# Nanobody variants against a Streptomyces PIN domain-containing protein

The surface covered by the nanobody was mostly helical, with a patch of leucine, valine and alanine side chains bordered by a proline and several polar and charged residues. It belonged to a PIN domain-containing protein from Streptomyces.

Target sequence: MIGGYVLDAGAIRQLVQGRPAMVARVVVSVERIQILLVPTTALAAGLVGGDISPRRRGQADDALAAPVFDFHDLDRPTAPAVLELATMAGVDLATAHAAHLALRRPGRPVLTAHPAEPHKVHPGIETVELP

Starting nanobody: QVQLVESGGGLVRTGGSLRLSCAASGSISGIWWHKWYRQAPGLQREWIATIWLDGTIEYASSVEGRFTGSRENEETVYLYLNNLEPEDTAVYYCEVLESGTIRTYWGQGTQVTVSS

Co-folded model of the target and the binder:
Amino acid sequence: MIGGYVLDAGAIRQLVQGRPAMVARVVVSVERIQILLVPTTALAAGLVGGDISPRRRGQADDALAAPVFDFHDLDRPTAPAVLELATMAGVDLATAHAAHLALRRPGRPVLTAHPAEPHKVHPGIETVELP
Amino acid sequence: QVQLVESGGGLVRTGGSLRLSCAASGSISGIWWHKWYRQAPGLQREWIATIWLDGTIEYASSVEGRFTGSRENEETVYLYLNNLEPEDTAVYYCEVLESGTIRTYWGQGTQVTVSS
Repeated sequence: MIGGYVLDAGAIRQLVQGRPAMVARVVVSVERIQILLVPTTALAAGLVGGDISPRRRGQADDALAAPVFDFHDLDRPTAPAVLELATMAGVDLATAHAAHLALRRPGRPVLTAHPAEPHKVHPGIETVELP
Repeated sequence: QVQLVESGGGLVRTGGSLRLSCAASGSISGIWWHKWYRQAPGLQREWIATIWLDGTIEYASSVEGRFTGSRENEETVYLYLNNLEPEDTAVYYCEVLESGTIRTYWGQGTQVTVSS
């Protein structure tokens, strides 16, 4: 795989939790210089869970500072398109943002525990499934 | 810098038990896993166990059922070596993956010697 992955909120949550499959993906991506695209809506949604301690949150922030992570904001020009995708597909904002990035970057699958969600936006979106 | 110290090795008879520890210290942002390896004289280093931050523990088939990993905290893990055989004689090493740097670090190793 050339070009890397788009992370959804679930992938961010698994990274914070230190889940084996997600950690392994990050290590491989560093080794192969495969960029991990992070929609900042997915960053926020992935961290919203009430069971993440301040210590674990800080550790995740440190890990996410690595150059392998490329953050993409939901800026003013992008927000209407992402909102339209979320509304039309019936998915949350973070899922729509991840799908928007993937649709504009062919060959970059969404790394997700729930491939049905990005597929609601467009069935042609490539996904790599996390357990 | 991350520093790893393995301890708990020693000389035991066949059938005996040991507890190894791997303690990480220094400027650590977090650890995603500790791995245990061993290296007998003249052989390649062999992976034997992975202790993940989320509580998952994996074992090589050669030691499963006899060795047990556990986590004391985010920095320190143990490996309980039971039913030891002379073939378990090796230097046992710990490796960690630090989350903040996404880099691995090795300890110096601890010798385990199992006599007949």

Numbering is sequential along each chain, without an antibody scheme. In the starting model, binder Trp32 (CDR1), Trp52 (CDR2), Leu97 and Ile102 (both CDR3) covered the nonpolar patch, while framework Glu74 and Glu75 paired with target arginines. All structures and outcomes were computed, with each verdict resting on the score of a predicted interface rather than on an experiment.

## 1. p.Trp32Met

Binder Trp32 rested against target Leu15, Val23, Val26 and Ala63. Replacing it with methionine was predicted to destabilize the complex greatly. The variant could not be placed reliably on the target, perhaps because a slim, flexible chain could not stand in for the broad indole ring.

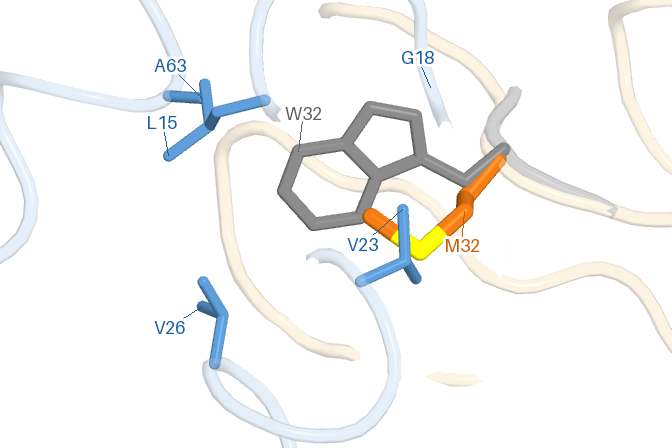
p.Trp32Met laid onto the earlier pose, with the old side chain gray, the new one orange, and target Leu15, Gly18, Val23, Val26 and Ala63 blue. Only one of the repeated predictions is pictured each time, with dashes for its possible hydrogen bonds; only those that persist from model to model count as bonds in the text.

## 2. p.Asp54Glu and p.Ile102Trp

In CDR2, Asp54 touched target Pro20 and formed a salt bridge with Arg19, while binder Ile102 met target Val26 and Val30. With both mutations, predicted affinity was much higher, and this variant became the best design so far.

Glu54 lay against target Gly18, Arg19 and Pro20 without the salt bridge. Trp102 spanned target Leu15, Val23, Val26, Val27, Val30 and Ala63, and hydrogen-bonded to the Ala63 backbone. Binder Trp32 traded target Val26 for Gly18 and Gln59, while binder Ser29 and Glu74 lost their hydrogen bonds to Gln59. Wider nonpolar burial plausibly helped, although the two mutations were not separated.

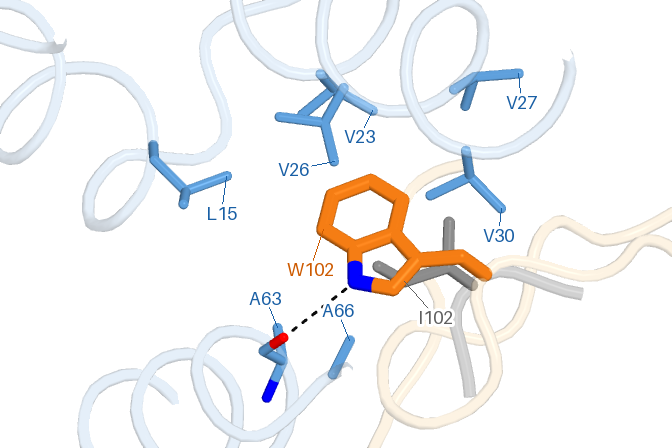
p.Ile102Trp with target Leu15, Val23, Val26, Val27, Val30 and Ala63.

## 3. p.Gly30Arg and p.Leu97Gln

Gly30 in CDR1 grazed target Gln59, and binder Leu97 sat on target Val27. The double mutation was far inferior by the score. The nanobody adopted another pose, with Arg30 pairing with target Glu31 and Gln97 contacting target Ala63 and hydrogen-bonding to the Gln59 backbone. These polar contacts apparently did not compensate for the original fit.

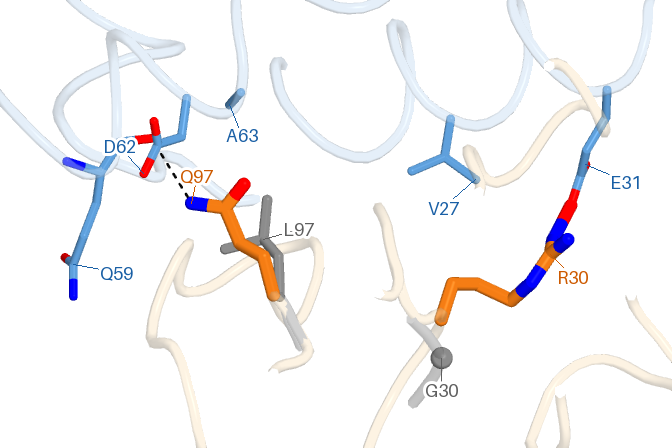
p.Gly30Arg and p.Leu97Gln near target Val27, Glu31, Gln59 and Ala63, with the old binder laid onto the new pose.

## 4. p.Trp32Ser and p.Ser99Gly

Binder Trp32 now touched target Leu15, Gly18, Val23 and Gln59, and Ser99 in CDR3 hydrogen-bonded to that glutamine. With both side chains shortened, the nanobody was predicted to bind much worse. No dependable pose emerged. Losing the indole was a likely cause, though removal of the serine hydroxyl may have contributed.

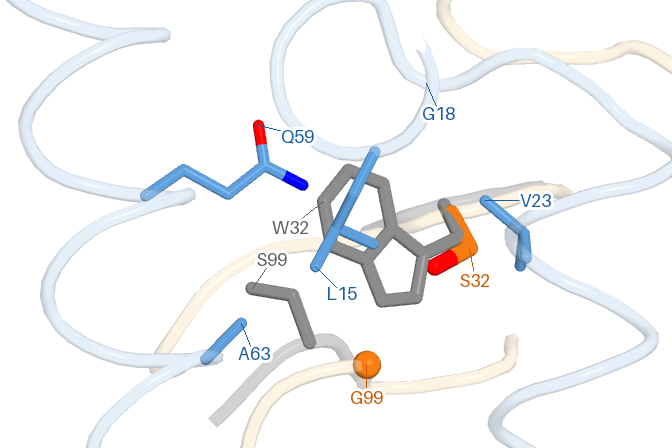
p.Trp32Ser and p.Ser99Gly laid onto the earlier pose, beside target Leu15, Gly18, Val23 and Gln59.

## 5. p.Trp32Thr

This mutation changed only Trp32, with the same contacts around target Leu15 and Val23. Predicted affinity fell sharply, and the binder's placement was uncertain. Together with the methionine and serine variants, this suggested that the site needed a large, flat side chain.

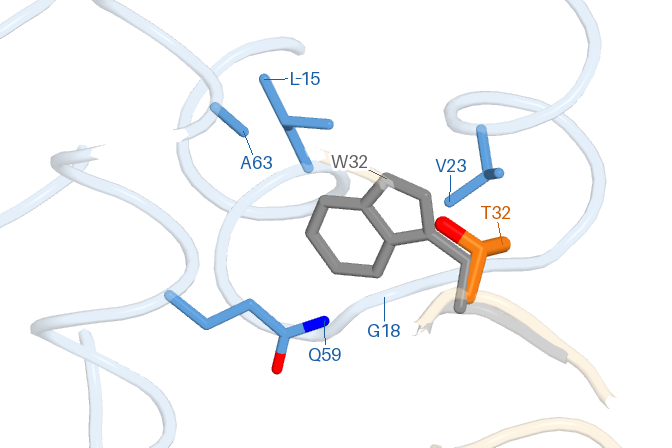
p.Trp32Thr laid onto the earlier pose, beside target Leu15, Gly18, Val23, Gln59 and Ala63.

## 6. p.Trp52Val and p.Ser99Tyr

Binder Trp52 covered target Pro20 and Val23, while Ser99 held its hydrogen bond to target Gln59. The pair of mutations was predicted to destabilize the complex severely. No trustworthy contacts could be read. Valine may have been too small to cover the proline, or tyrosine too bulky beside the glutamine.

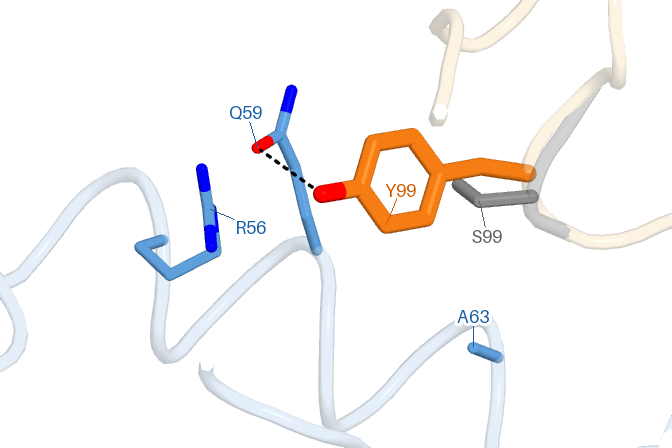
p.Ser99Tyr with target Arg56, Gln59 and Ala63.

## 7. p.Trp52Gln and p.Leu53Glu

Of these CDR2 neighbours, Trp52 lay over target Pro20 and Val23, and Leu53 leaned on target Arg56. Making both polar gave a much lower predicted affinity. Gln52 kept only Pro20, Glu53 formed salt bridges with target Arg55 and Arg56, and binder Glu54 lost target Gly18 and Arg19. The added charge pairs seemed a poor exchange for the lost packing.

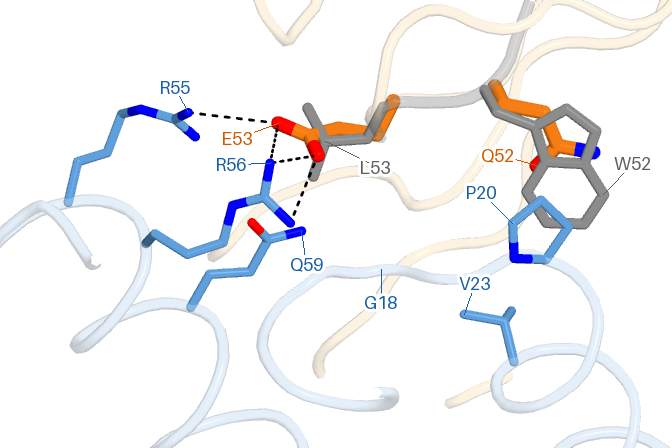
p.Trp52Gln and p.Leu53Glu with target Pro20, Val23, Arg55 and Arg56.

## 8. p.Leu53Phe and p.Thr56Ser

Binder Leu53 contacted target Arg56, whereas Thr56, also in CDR2, only brushed target Pro20. This variant was predicted to bind far worse. Phe53 retained Arg56 and added target Gln17, and Ser56 still skimmed Pro20, so the contacts did not explain the loss.

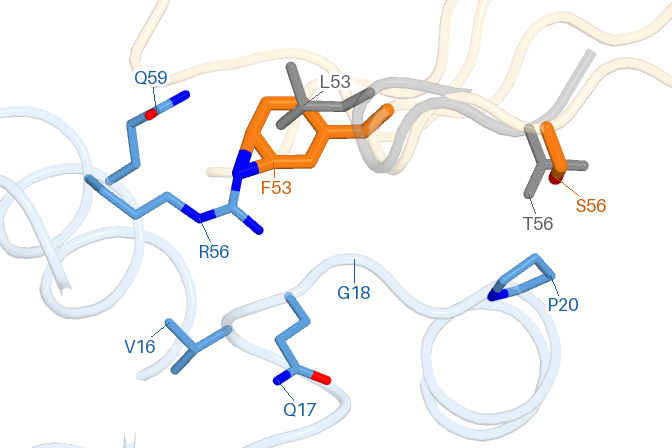
p.Leu53Phe and p.Thr56Ser with target Gln17, Pro20 and Arg56.

## 9. p.Ser99Val

Binder Ser99 both touched and hydrogen-bonded to target Gln59. The valine variant was superior by the score and became the best design so far, carrying Glu54 and Trp102 with it.

Val99 nestled against target Gln59 and Ala63. Binder Ser29 and Glu74 regained their hydrogen bonds to Gln59, and binder Ile28 gained a backbone hydrogen bond to target Arg55. Meanwhile, binder Trp32 left Gln59 and Glu75 lost its salt bridge to Arg55. A compact nonpolar group probably suited the alanine and may have freed the glutamine for other partners.

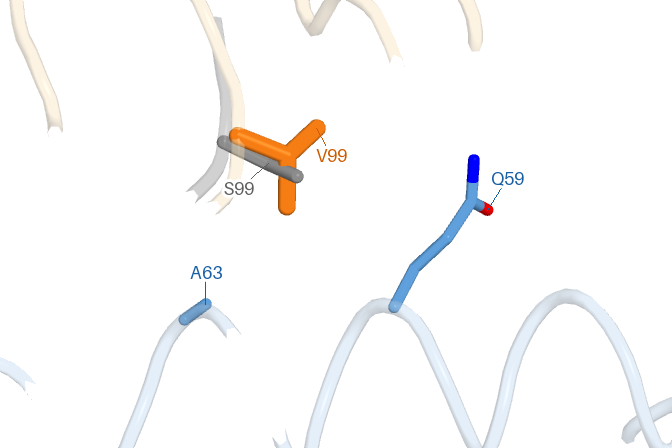
p.Ser99Val with target Gln59 and Ala63.

## 10. p.Glu54Gln

Binder Glu54 lay along target Gly18, Arg19 and Pro20. Exchanging its carboxylate for an amide was predicted to destabilize the complex greatly. The pose changed, putting Gln54 against target Val30. Because the two side chains are similar in size, negative charge near Arg19 may have helped orient the binder even without a salt bridge.

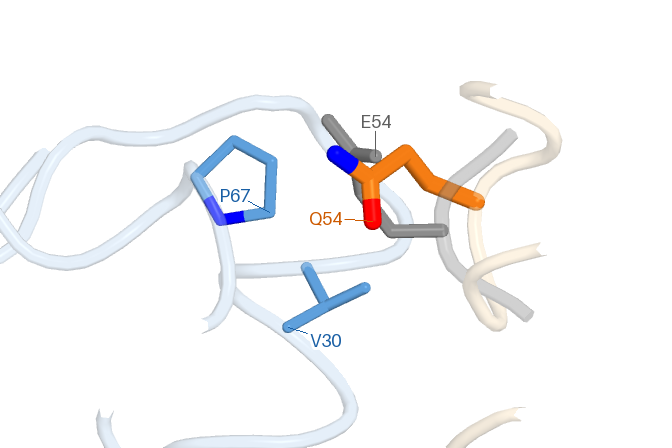
p.Glu54Gln near target Val30 and Pro67, with the old binder laid onto the new pose.

## 11. p.Ile28Phe and p.Leu53Gly

Ile28 in CDR1 made a backbone hydrogen bond to target Arg55, and binder Leu53 rested on target Arg56. Predicted affinity was lower after the two mutations. Neither new residue kept a consistent target contact, although binder Ser29 gained a hydrogen bond to target Asp62. Either lost arginine contact could have accounted for the decline.

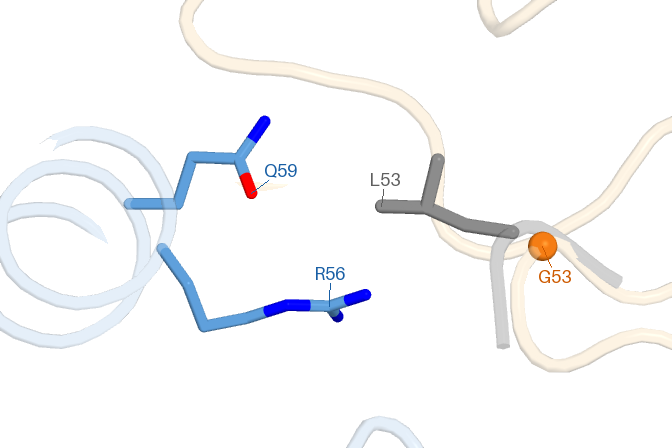
p.Leu53Gly with target Arg56 and Gln59.

## 12. p.Gly100Ser and p.Trp102Ile

In CDR3, Gly100 lightly touched target Asp62 and Ala63, while Trp102 stretched across the nonpolar patch. By the score, this variant was far inferior. Ser100 only grazed Asp62, and Ile102 reached target Val26, Val30 and Ala66 without the hydrogen bond to Ala63. Binder Ile28 also lost its bond to target Arg55. Reduced coverage was a likely cause, though a cost from replacing glycine remained possible.

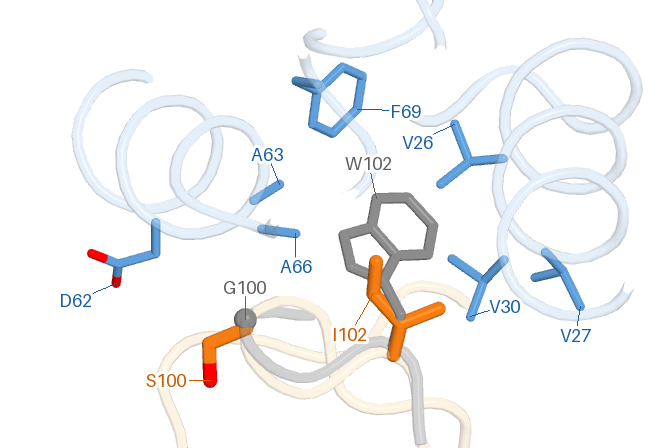
p.Gly100Ser and p.Trp102Ile with target Val26, Val30, Asp62, Ala63 and Ala66.

## 13. p.Ile28Thr and p.Trp102Ile

Here the patch-spanning Trp102 was replaced together with Ile28, the binder's backbone link to target Arg55. The nanobody was predicted to bind much worse. Thr28 preserved that link, but Ile102 met only target Val26, Val27 and Val30, and binder Trp32 lost target Gly18. The mutation shared with variant 12 pointed toward Trp102 as important, although neither variant isolated it.

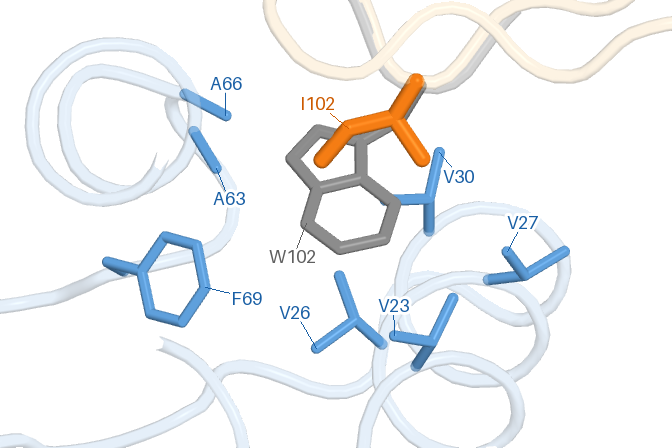
p.Trp102Ile with target Val23, Val26, Val27, Val30 and Ala63.

## 14. p.Trp52Ser and p.Leu97Asp

Binder Trp52 shielded target Pro20 and Val23, and Leu97 covered target Val27. These mutations lowered predicted affinity steeply and left no credible pose. A small hydroxyl group and a carboxylate, which is costly to remove from water, were probably both poor partners for this nonpolar surface.

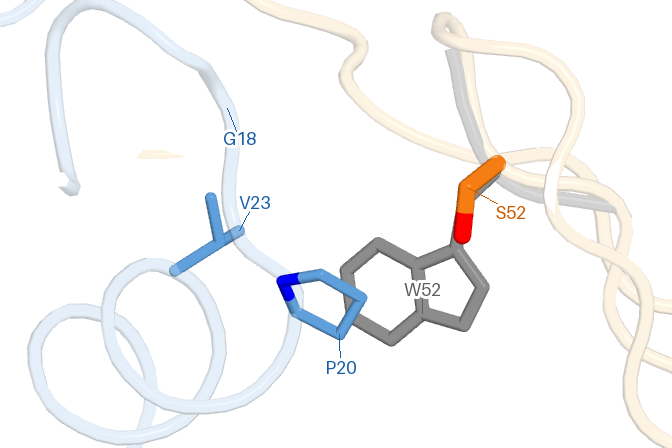
p.Trp52Ser laid onto the earlier pose, beside target Gly18, Pro20 and Val23.

## 15. p.Leu53Glu

Binder Leu53, lying against target Arg56, was now mutated alone. Glutamate was predicted to destabilize the complex. It formed a salt bridge with Arg56, but hydrogen bonds from binder Ile28 to target Arg55 and from binder Glu74 to target Gln59 disappeared. The charge pair was apparently worth less than those bonds and the leucine's packing.

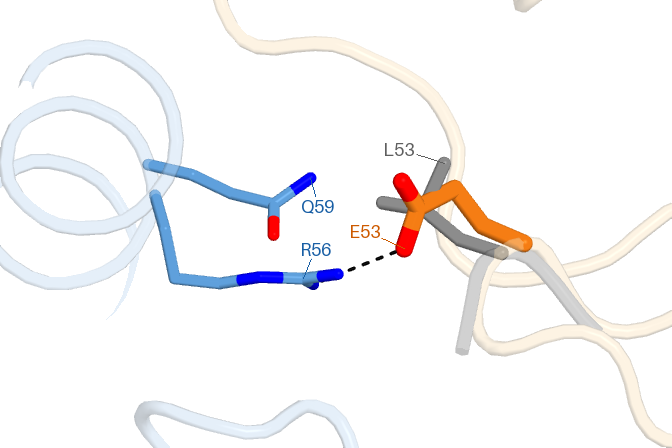
p.Leu53Glu with target Arg56 and Gln59.

## 16. p.Ile28Tyr and p.Ser29Phe

Binder Ile28 and Ser29 made backbone hydrogen bonds to target Arg55 and Gln59, respectively, and Ser29 also touched target Asp62. With two aromatics there, predicted affinity was far lower. Both bonds vanished, Tyr28 found no lasting partner, and Phe29 kept only Asp62. The rings may have hindered the close approach of the CDR1 backbone.

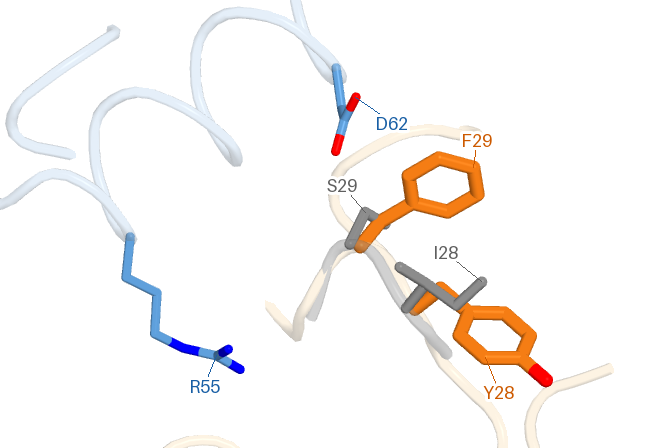
p.Ile28Tyr and p.Ser29Phe with target Arg55 and Asp62.

## 17. p.Gly30Ile and p.Gly100Ala

Binder Gly30 made slight contact with target Arg55 and Gln59, as did Gly100 with target Asp62 and Ala63. Giving both glycines side chains produced a variant predicted to bind far worse. Ile30 pressed against Gln59 and Ala100 skimmed Asp62, while binder Ile28 and Ser29 lost their backbone hydrogen bonds and Ser29 left Asp62. Added bulk or reduced backbone freedom may have displaced CDR1.

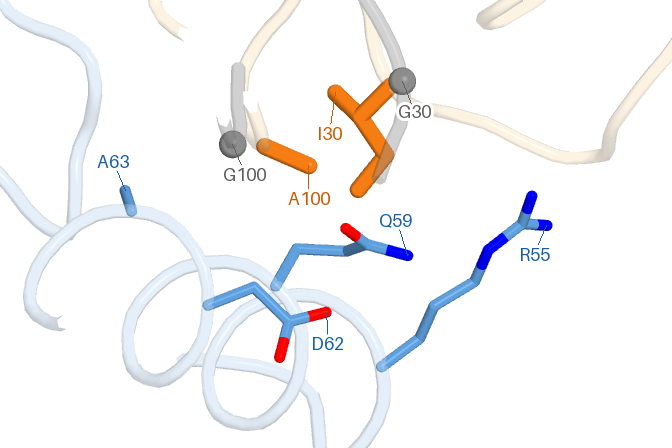
p.Gly30Ile and p.Gly100Ala with target Arg55, Gln59, Asp62 and Ala63.

## Final design and the target's preferences

Variant 9 was the best overall. It carried p.Asp54Glu, p.Ser99Val and p.Ile102Trp, had a confidently modelled interface, and was predicted to bind far better than the starting nanobody.

Final sequence: QVQLVESGGGLVRTGGSLRLSCAASGSISGIWWHKWYRQAPGLQREWIATIWLEGTIEYASSVEGRFTGSRENEETVYLYLNNLEPEDTAVYYCEVLEVGTWRTYWGQGTQVTVSS

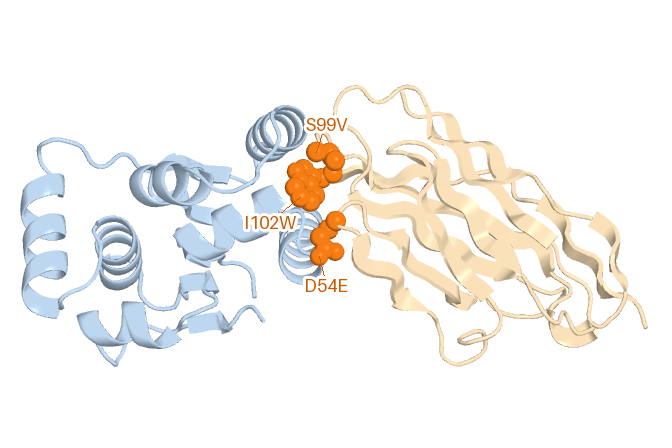
The final complex, with the target pale blue, the binder pale orange and the side chains that differ from the start as orange spheres.

The predictions favored large aromatic side chains over the target's nonpolar patch, supplied by binder Trp32, Trp52 and Trp102 and flanked by aliphatic Leu97 and Val99. At the rim, they favored an acidic residue at binder position 54 near target Arg19, leucine at 53 against target Arg56, and a CDR1 backbone able to hydrogen-bond to target Arg55 and Gln59, supported by binder Glu74. Single mutations backed the preferences at binder positions 32, 53, 54 and 99, while the rest were inferred from paired mutations or modelled contacts.

The changes to avoid, by these predictions, were shrinking the tryptophans, putting polar groups over the valines, enlarging binder positions 28 to 30 or Gly100, and trading existing packing for new salt bridges.